Editing a nanobody against an AlpA family phage regulatory protein

The surface this nanobody covered was made of helices, a loop and neighbouring strands, with hydrophobic side chains lying among arginines. It belonged to an AlpA family phage regulatory protein from Alteromonas. Every structure and binding outcome here came from prediction, and none was tested by experiment.

The target sequence was: MTHIPHLKILRKSEVAETLGISLSGVREKTVHGLLPPFISLGPKKIGYLSHEIQAVISALSVGQGDEEIRKLISELVGKRKQYSEAITQSLFRPVGAEL

The starting nanobody was: QVQLQESGGGLVQAGDSLRLSCAASGRTSDIAFMGWFRQAPGKEREFVAGIYRNIDVTHYADFVKGRFTISRDNVKNTVYLQMNSLKPEDTAVYYCAASEEAPYSWGENWFDYWGQGTQVTVSS

Predicted structure:
């Protein structure tokens, strides 16, 4: 069974607050693969997926290093399509089906 | 500054394969994303494929349809485009491009550095 995370979008400022770093720190970590790539919300508008940020915090809390975090992020991003497809299929289930 | 140098273009027959290379030099540690664009005569430059430098995530234009594969070698600061099942409509100048940040979209305006281009010609 695929576990589908609760999808929530965080602004860059919310990510900075959550991590206790500057906005430029968020940008720098993202460039170096230590935070997940942002998603586009429109012209010059971006966001971060909350569950991906939480996964990085979890990895940091147990002392994982940069390469472990880059690997984790690659896996998280690789699942984005799978989660999108699973949510879409759930939305189109027959009327009255147990969720 | 960052310099990009493409190689591997040439003349091939429809159905053949080619492998393009793009070597980056200079301040390459600041590059987040590298990729390939192409431009056929009389057409606009269009995105082909791209890859993040620090995570294993790739993007492809829809017309690729699994025929092309992008990869990287960070020790050599090089990205590769393996092009299989080439068609005459793939004839174009292929440009390597790089950006210091993840691009907001796959349009050419979001890329900071460009190579000189390498010609790929696919005869029928």

Residues are numbered sequentially along each chain, without an antibody numbering scheme. At the start, the binder's CDR2 loop lay against target residues including Val31, Pro37, Ile73 and Val77, while its CDR3 loop reached target Arg27, Phe38, Lys44 and Ile46. Each round edited the best binder so far, the incumbent.

We began with Ile55Leu + Asn109Ser. Binder Ile55, in CDR2, rested against target Gly33, Pro37, Arg70 and Ile73, while Asn109, in CDR3, had no lasting contact. Modelled with the target, the variant seemed a stronger binder and became the incumbent. Leucine kept the same neighbours and serine stayed off the target, but binder Ala102 and Tyr104 gained backbone hydrogen bonds with the backbone of target Phe38, and the tyrosine reached target Val77. Better seating of CDR3 may explain the gain, though neither edit could be credited alone.

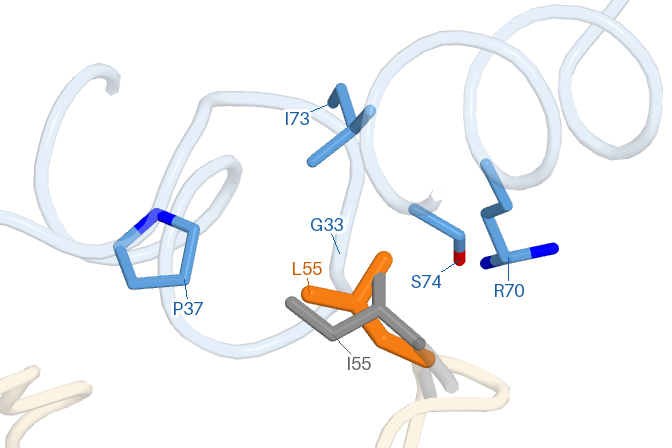
Ile55Leu, with the old side chain in gray, the new in orange, and target Gly33, Pro37, Arg70, Ile73 and Ser74 in blue. The close-ups each come from a single predicted structure, whose polar contacts are dashed; the text goes by what most predictions agree on, which may be fewer bonds.

Round two was Glu100Thr, at a CDR3 glutamate that formed a salt bridge with target Arg27. Checked in silico, it looked like a large upgrade, and it was carried forward. The salt bridge gave way to a hydrogen bond from the threonine's backbone to the same arginine. That exchange hardly explains so large a gain, but perhaps a shorter, neutral side chain let the loop settle more comfortably.

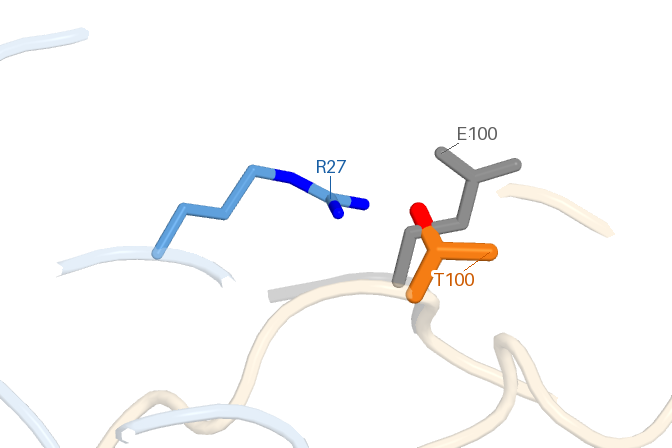
Glu100Thr beside target Arg27.

Round three brought Leu55Phe + Tyr104Phe. The leucine occupied the patch around target Pro37 and Ile73, and the tyrosine, in CDR3, bonded to target Phe38 while leaning on target Val77 and Arg80. What the pair did was lower predicted affinity sharply. No reliable binding arrangement emerged. A ring at 55 may have been too bulky, or the tyrosine hydroxyl may have mattered.

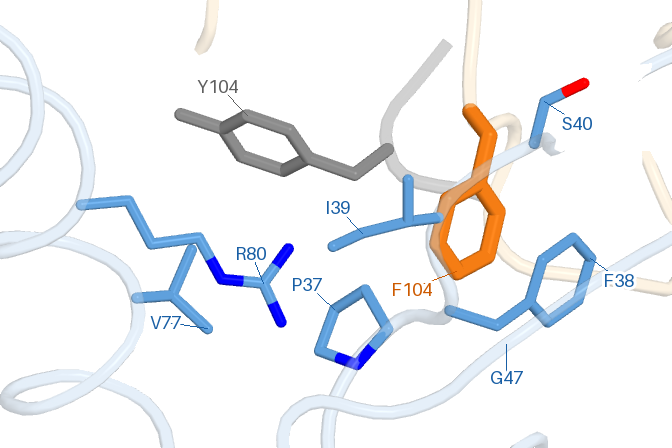
Tyr104Phe, laid onto the earlier design's pose, near target Phe38, Val77 and Arg80.

Next came Leu55Asn alone, at the leucine touching target Gly33, Pro37, Arg70 and Ile73. The edit greatly weakened predicted binding, and the nanobody could not be placed with confidence. Asparagine is about leucine's size but polar, which suggests that this patch needed a hydrophobic partner.

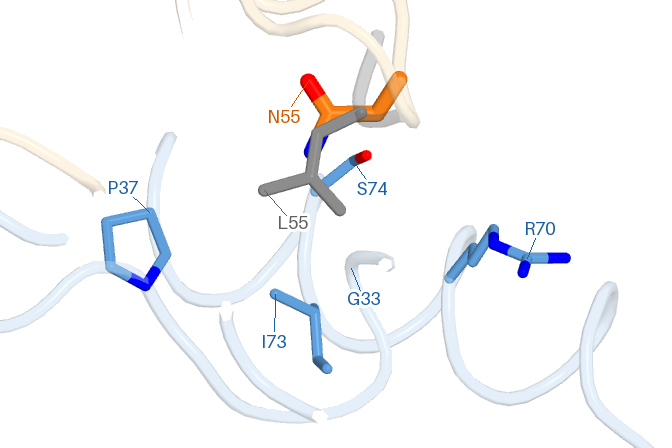
Leu55Asn, laid onto the earlier design's pose, among target Gly33, Pro37, Arg70 and Ile73.

In round five, Tyr52Arg replaced the CDR2 ring lying against target Pro37. Modelled binding under this edit was severely impaired, and the pose was again uncertain. Aromatic rings stack well on proline, and a flexible, charged arginine was probably a poor substitute.

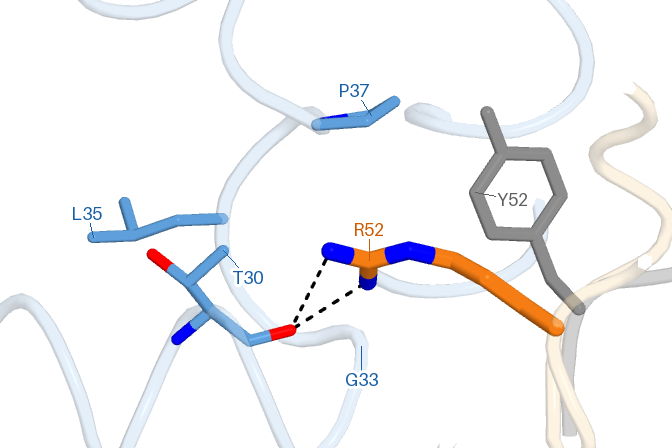
Tyr52Arg near target Thr30, Gly33, Leu35 and Pro37.

Round six tried Asn54Gly + Tyr104Arg. The CDR2 asparagine hydrogen-bonded to the backbone of target Val31 and touched target His32, while the tyrosine met target Phe38, Val77 and Arg80. Compared with the incumbent, the pair was predicted to reduce affinity greatly, and it gave no trustworthy complex. Losing the asparagine's bond, or bringing positive charge near target Arg80, could have been responsible.

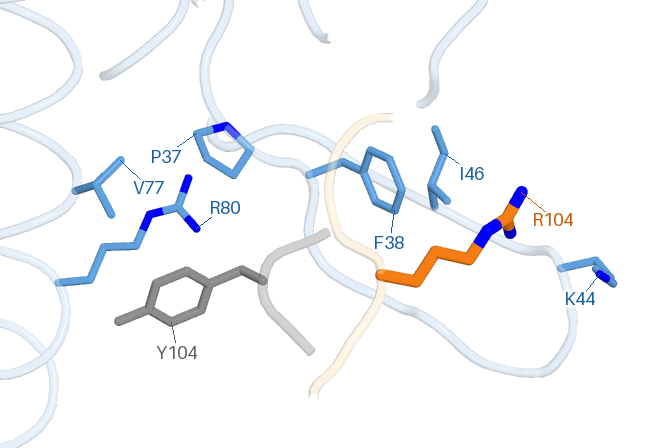
Tyr104Arg, laid onto the earlier design's pose, near target Phe38, Lys44, Val77 and Arg80.

Round seven was Tyr52Ala + Pro103Asp. The tyrosine covered target Pro37, and the CDR3 proline sat against target Phe38. In the modelled complex, this variant seemed a weaker binder. Alanine made no lasting contact, although binder Phe33 and Ala102 now touched target Pro37. Aspartate kept the proline's partner and added a hydrogen bond to the backbone of target Ser40. Those gains apparently could not offset the missing ring, the new charge, or both.

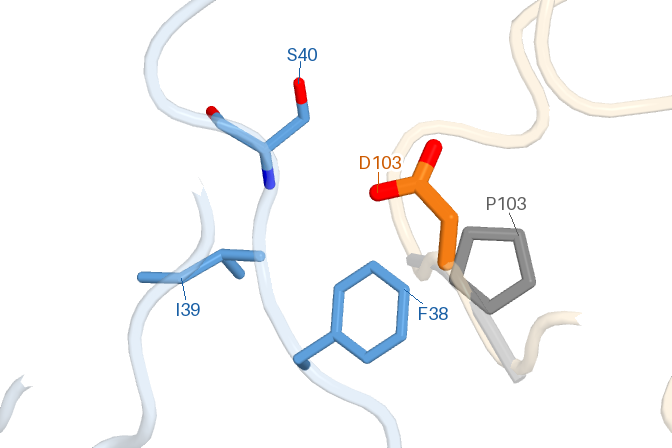
Pro103Asp beside target Phe38, Ile39 and Ser40.

Tyr52Phe + Pro103Tyr then revisited the same partners of target Pro37 and Phe38. On computation, it looked like a downgrade. Both new rings kept those contacts, and binder Tyr103 also reached target Ile46, but binder Trp110 lost its hold on target Phe38 and Ile46. The new tyrosine may have displaced the tryptophan, though the missing hydroxyl at 52 could also have counted.

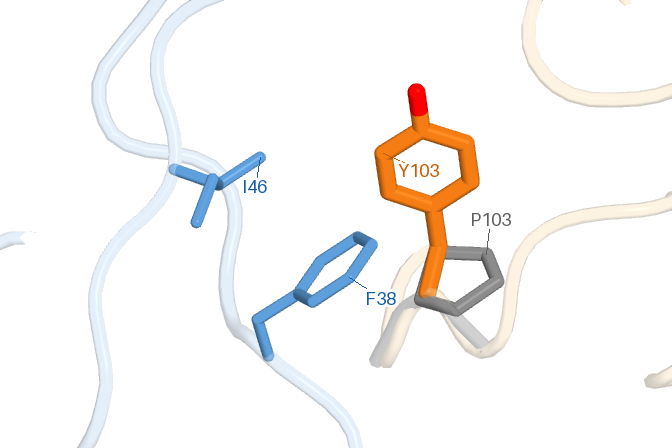
Pro103Tyr beside target Phe38 and Ile46.

Round nine combined Leu55Ile + Ala102Gly. The leucine filled the patch around target Pro37, while the CDR3 alanine touched target Thr30 and paired its backbone with that of target Phe38. The effect was a steep fall in predicted affinity. Isoleucine kept the leucine's contacts, but glycine lost the alanine's, and binder Tyr104 slipped off target Val77. Those losses pointed toward glycine loosening CDR3, without proving it.

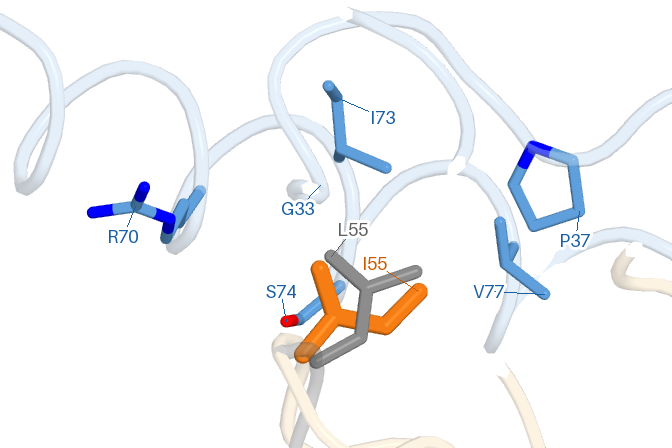
Leu55Ile among target Gly33, Pro37, Arg70 and Ile73.

Round ten combined Leu55Ile + Pro103Val, changing that same leucine and the proline against target Phe38. The pair improved predicted binding and became the incumbent, returning position 55 to its starting residue. Both new side chains kept their predecessors' partners, and binder Glu101 gained a salt bridge with target Arg27. Valine is hydrophobic and favors an extended backbone, which may have suited its place between the backbone bonds at 102 and 104, although its contribution was not isolated.

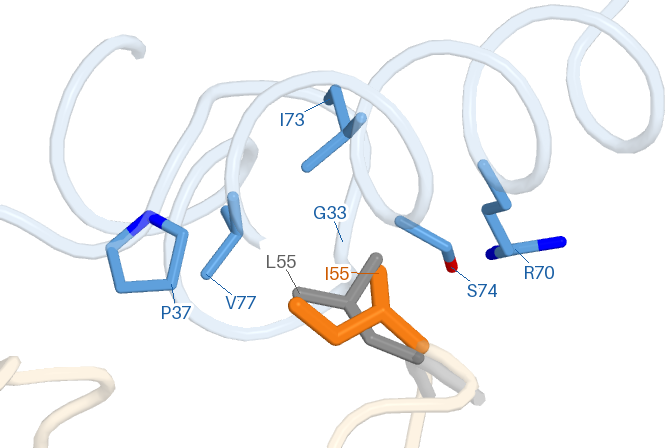
Leu55Ile with target Pro37, Ile73, Ser74 and Val77.

Next was Ala102Ile + Trp110Val, both in CDR3. The alanine met target Thr30 and Phe38, and the tryptophan spread across target Phe38, Ser40 and Ile46. Binding under these edits was predicted to be badly impaired. Isoleucine kept the backbone bond and extended to target Val31 and Pro37, whereas valine had no stable contact. Losing the broad tryptophan ring was a plausible cost, as was crowding at 102.

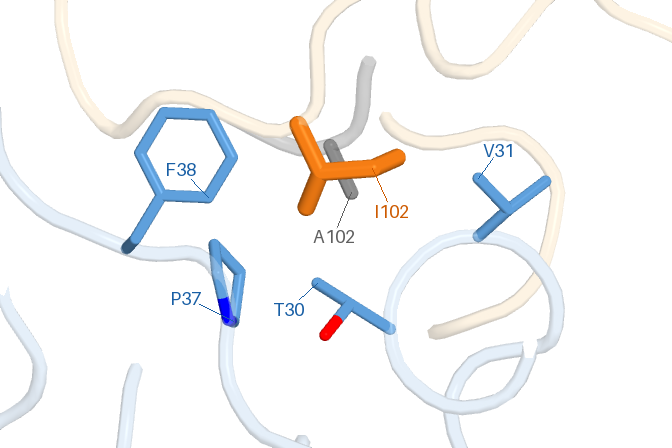
Ala102Ile among target Thr30, Val31, Pro37 and Phe38.

Round twelve, Tyr52Ile + Val103Ile, changed the residues resting on target Pro37 and Phe38, respectively. Against the incumbent, it was predicted to reduce affinity by a wide margin. Both contacts survived, and binder Ile103 added target Ser40. However, binder Tyr104 let go of target Arg80, and binder Trp110 of target Phe38. The altered shapes may have unsettled these aromatic residues.

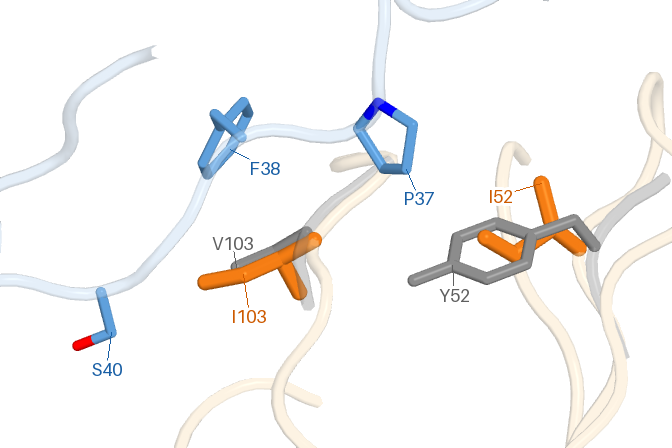
Tyr52Ile + Val103Ile beside target Pro37, Phe38 and Ser40.

Round thirteen was Ile55Tyr + Tyr104Leu. The isoleucine sat among target Gly33, Pro37, Arg70 and Ile73, and the tyrosine spanned target Phe38, Val77 and Arg80. Modelled with the target, the variant seemed a far weaker binder. With no dependable pose to inspect, crowding at 55 and the lost ring at 104 both remained possible causes.

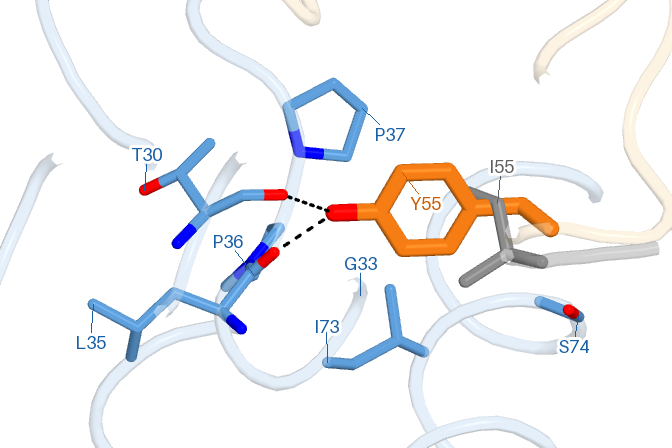
Ile55Tyr near target Gly33, Leu35, Pro37 and Ile73.

Tyr104Leu was then tried alone, replacing the residue that bonded to target Phe38 and lay along target Val77 and Arg80. Checked in silico, it looked like a major downgrade. Leucine only grazed target Phe38 and Ser40, and even the backbone bond disappeared. Hydrophobicity alone was apparently insufficient, and the tyrosine's reach probably helped hold its backbone in position.

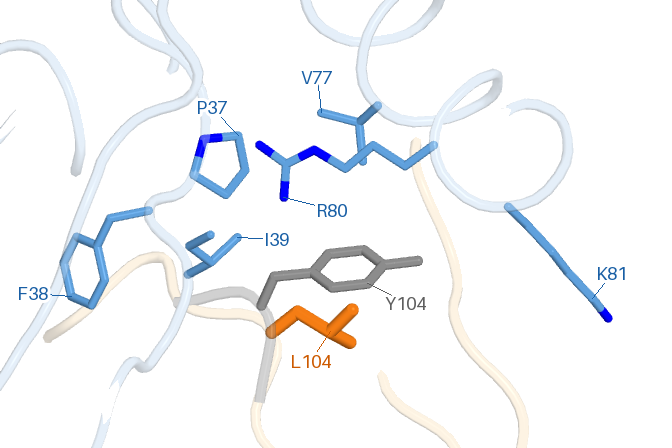
Tyr104Leu near target Phe38, Val77 and Arg80.

Round fifteen brought Thr100Ala + Tyr104Gln. The threonine's backbone bonded to target Arg27, and the tyrosine met target Phe38, Val77 and Arg80. What these edits did was lower computed affinity. Alanine merely brushed target Arg27 and Val31. Glutamine kept the backbone bond and hydrogen-bonded to target Arg80, but lost the tyrosine's packing. Its polar tip might explain why the fall was milder than with leucine, though the accompanying edit blurred the comparison.

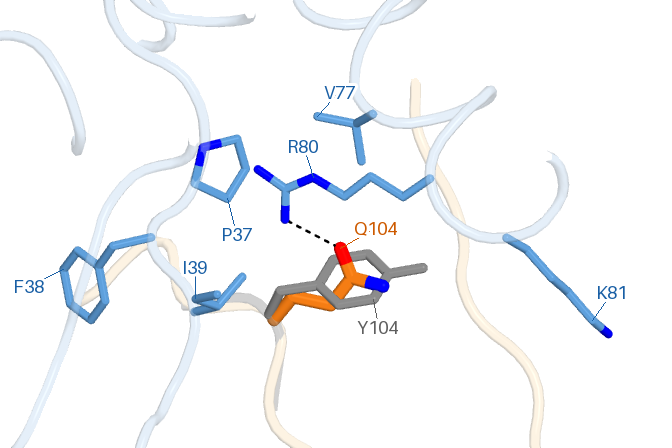
Tyr104Gln near target Phe38, Val77 and Arg80.

Then came Ile55Gly + Tyr104His, at the isoleucine beside target Pro37 and Ile73 and the tyrosine beside target Val77 and Arg80. The pair greatly weakened predicted binding and left no convincing placement for the nanobody. Glycine presumably left the hydrophobic patch uncovered, and histidine's share of the loss could not be separated out.

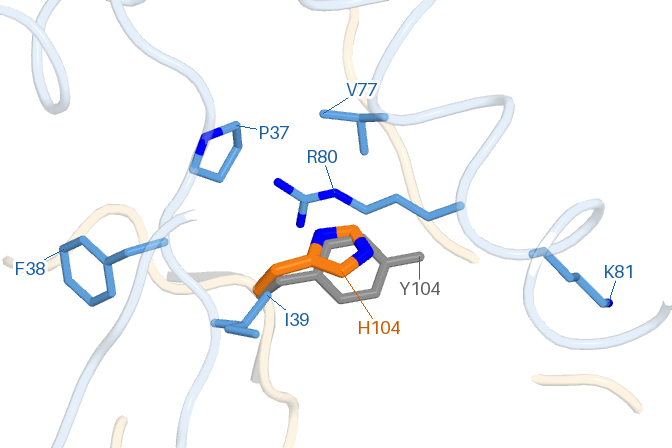
Tyr104His near target Pro37, Phe38, Val77 and Arg80.

Round seventeen, Tyr52Trp + Ala102Leu, enlarged the ring on target Pro37 and the alanine at target Thr30 and Phe38. Modelled binding under this pair was heavily impaired. Tryptophan stayed on the proline, and leucine kept the backbone bond while spreading to target Arg27 and Val31. Meanwhile, binder Thr100 and Glu101 lost their bonds to that arginine. Extra bulk at either site may have pushed CDR3 out of position.

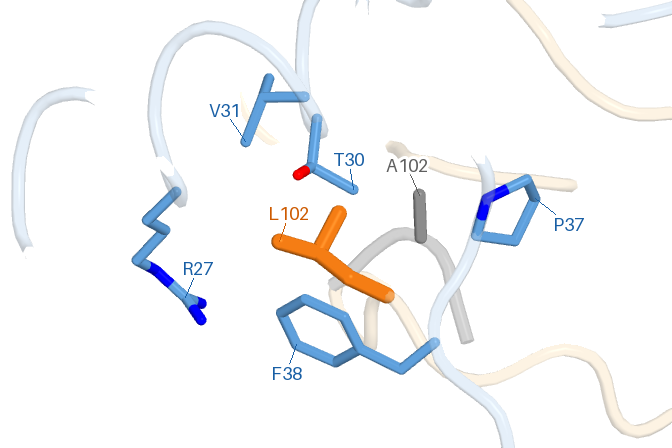
Ala102Leu among target Arg27, Thr30, Val31, Pro37 and Phe38.

Round eighteen was Asp30Arg + Ala102Ser. The CDR1 aspartate only skimmed target Val31, and the alanine met target Thr30 and Phe38. Compared with the incumbent, the pair was predicted to leave affinity about the same, and it was not adopted. Serine kept the alanine's contacts, probably because it is nearly as small. Arginine formed a salt bridge with target Glu28 but approached the like charge of target Arg27, which lost its bond to binder Thr100. These effects may have cancelled.

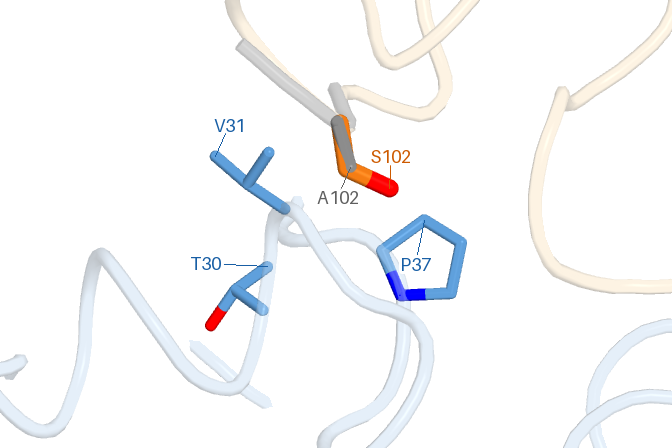
Ala102Ser beside target Thr30, Val31 and Pro37.

Round nineteen tried Ser29Phe, at a CDR1 serine in faint contact with target His32. The modelled variant seemed much the same as a binder, so the incumbent stayed. Phenylalanine did settle against the histidine, but that contact was perhaps too peripheral to matter.

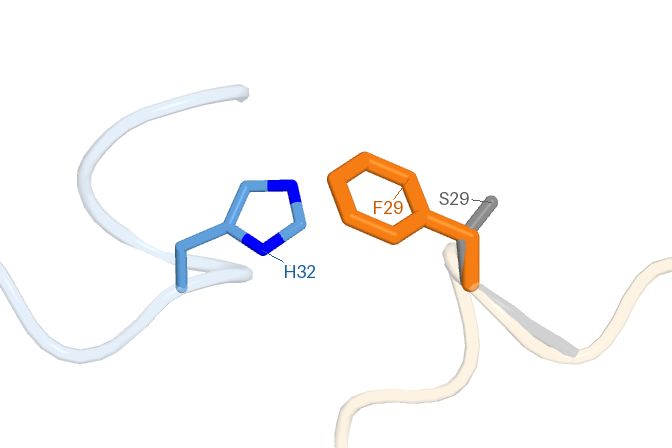
Ser29Phe beside target His32.

The best design overall was therefore the one from round ten, carrying Glu100Thr + Pro103Val + Asn109Ser relative to the start. It was predicted to bind far better than the starting nanobody, and its interface was modelled with confidence.

Its sequence was: QVQLQESGGGLVQAGDSLRLSCAASGRTSDIAFMGWFRQAPGKEREFVAGIYRNIDVTHYADFVKGRFTISRDNVKNTVYLQMNSLKPEDTAVYYCAASTEAVYSWGESWFDYWGQGTQVTVSS

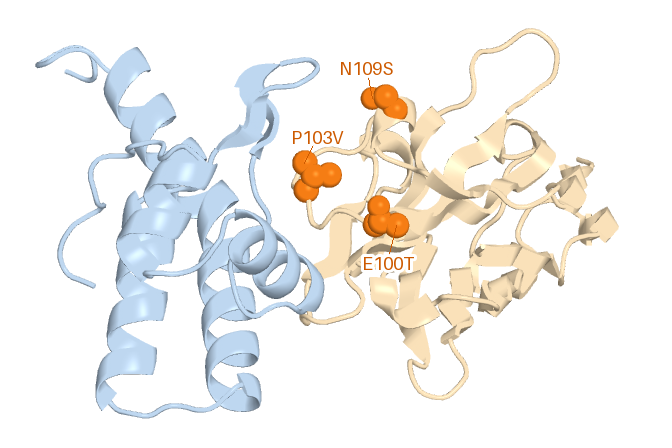
The final complex, with the target in pale blue, the binder in pale orange and the side chains of Glu100Thr + Pro103Val + Asn109Ser as orange spheres.

So what did this target want from a binder? In CDR2, the predictions favored isoleucine or leucine at 55, against the patch around target Pro37 and Ile73, and tyrosine at 52, against the same proline. Binder Asn54 supplied a hydrogen bond alongside them, though its worth was never tested alone.

In CDR3, they favored a backbone paired with target Phe38 through binder positions 102 and 104. That went with a small side chain at 102, alanine or perhaps serine, a compact valine at 103, and tyrosine at 104 reaching target Val77 and Arg80. Tryptophan at 110 covered target Phe38, Ser40 and Ile46. Near target Arg27, threonine at 100 gave the clearest gain from a single edit, and glutamate at 101 provided the salt bridge.

The predictions argued most directly against asparagine at 55, arginine at 52 and leucine at 104. Paired edits also cautioned against rings or glycine at 55, glycine or bulky side chains at 102, and shrinking the tryptophan at 110. Larger side chains often touched more of the target without improving predicted binding, so the favored designs were those that kept the backbone pairing and the surrounding aromatic contacts together.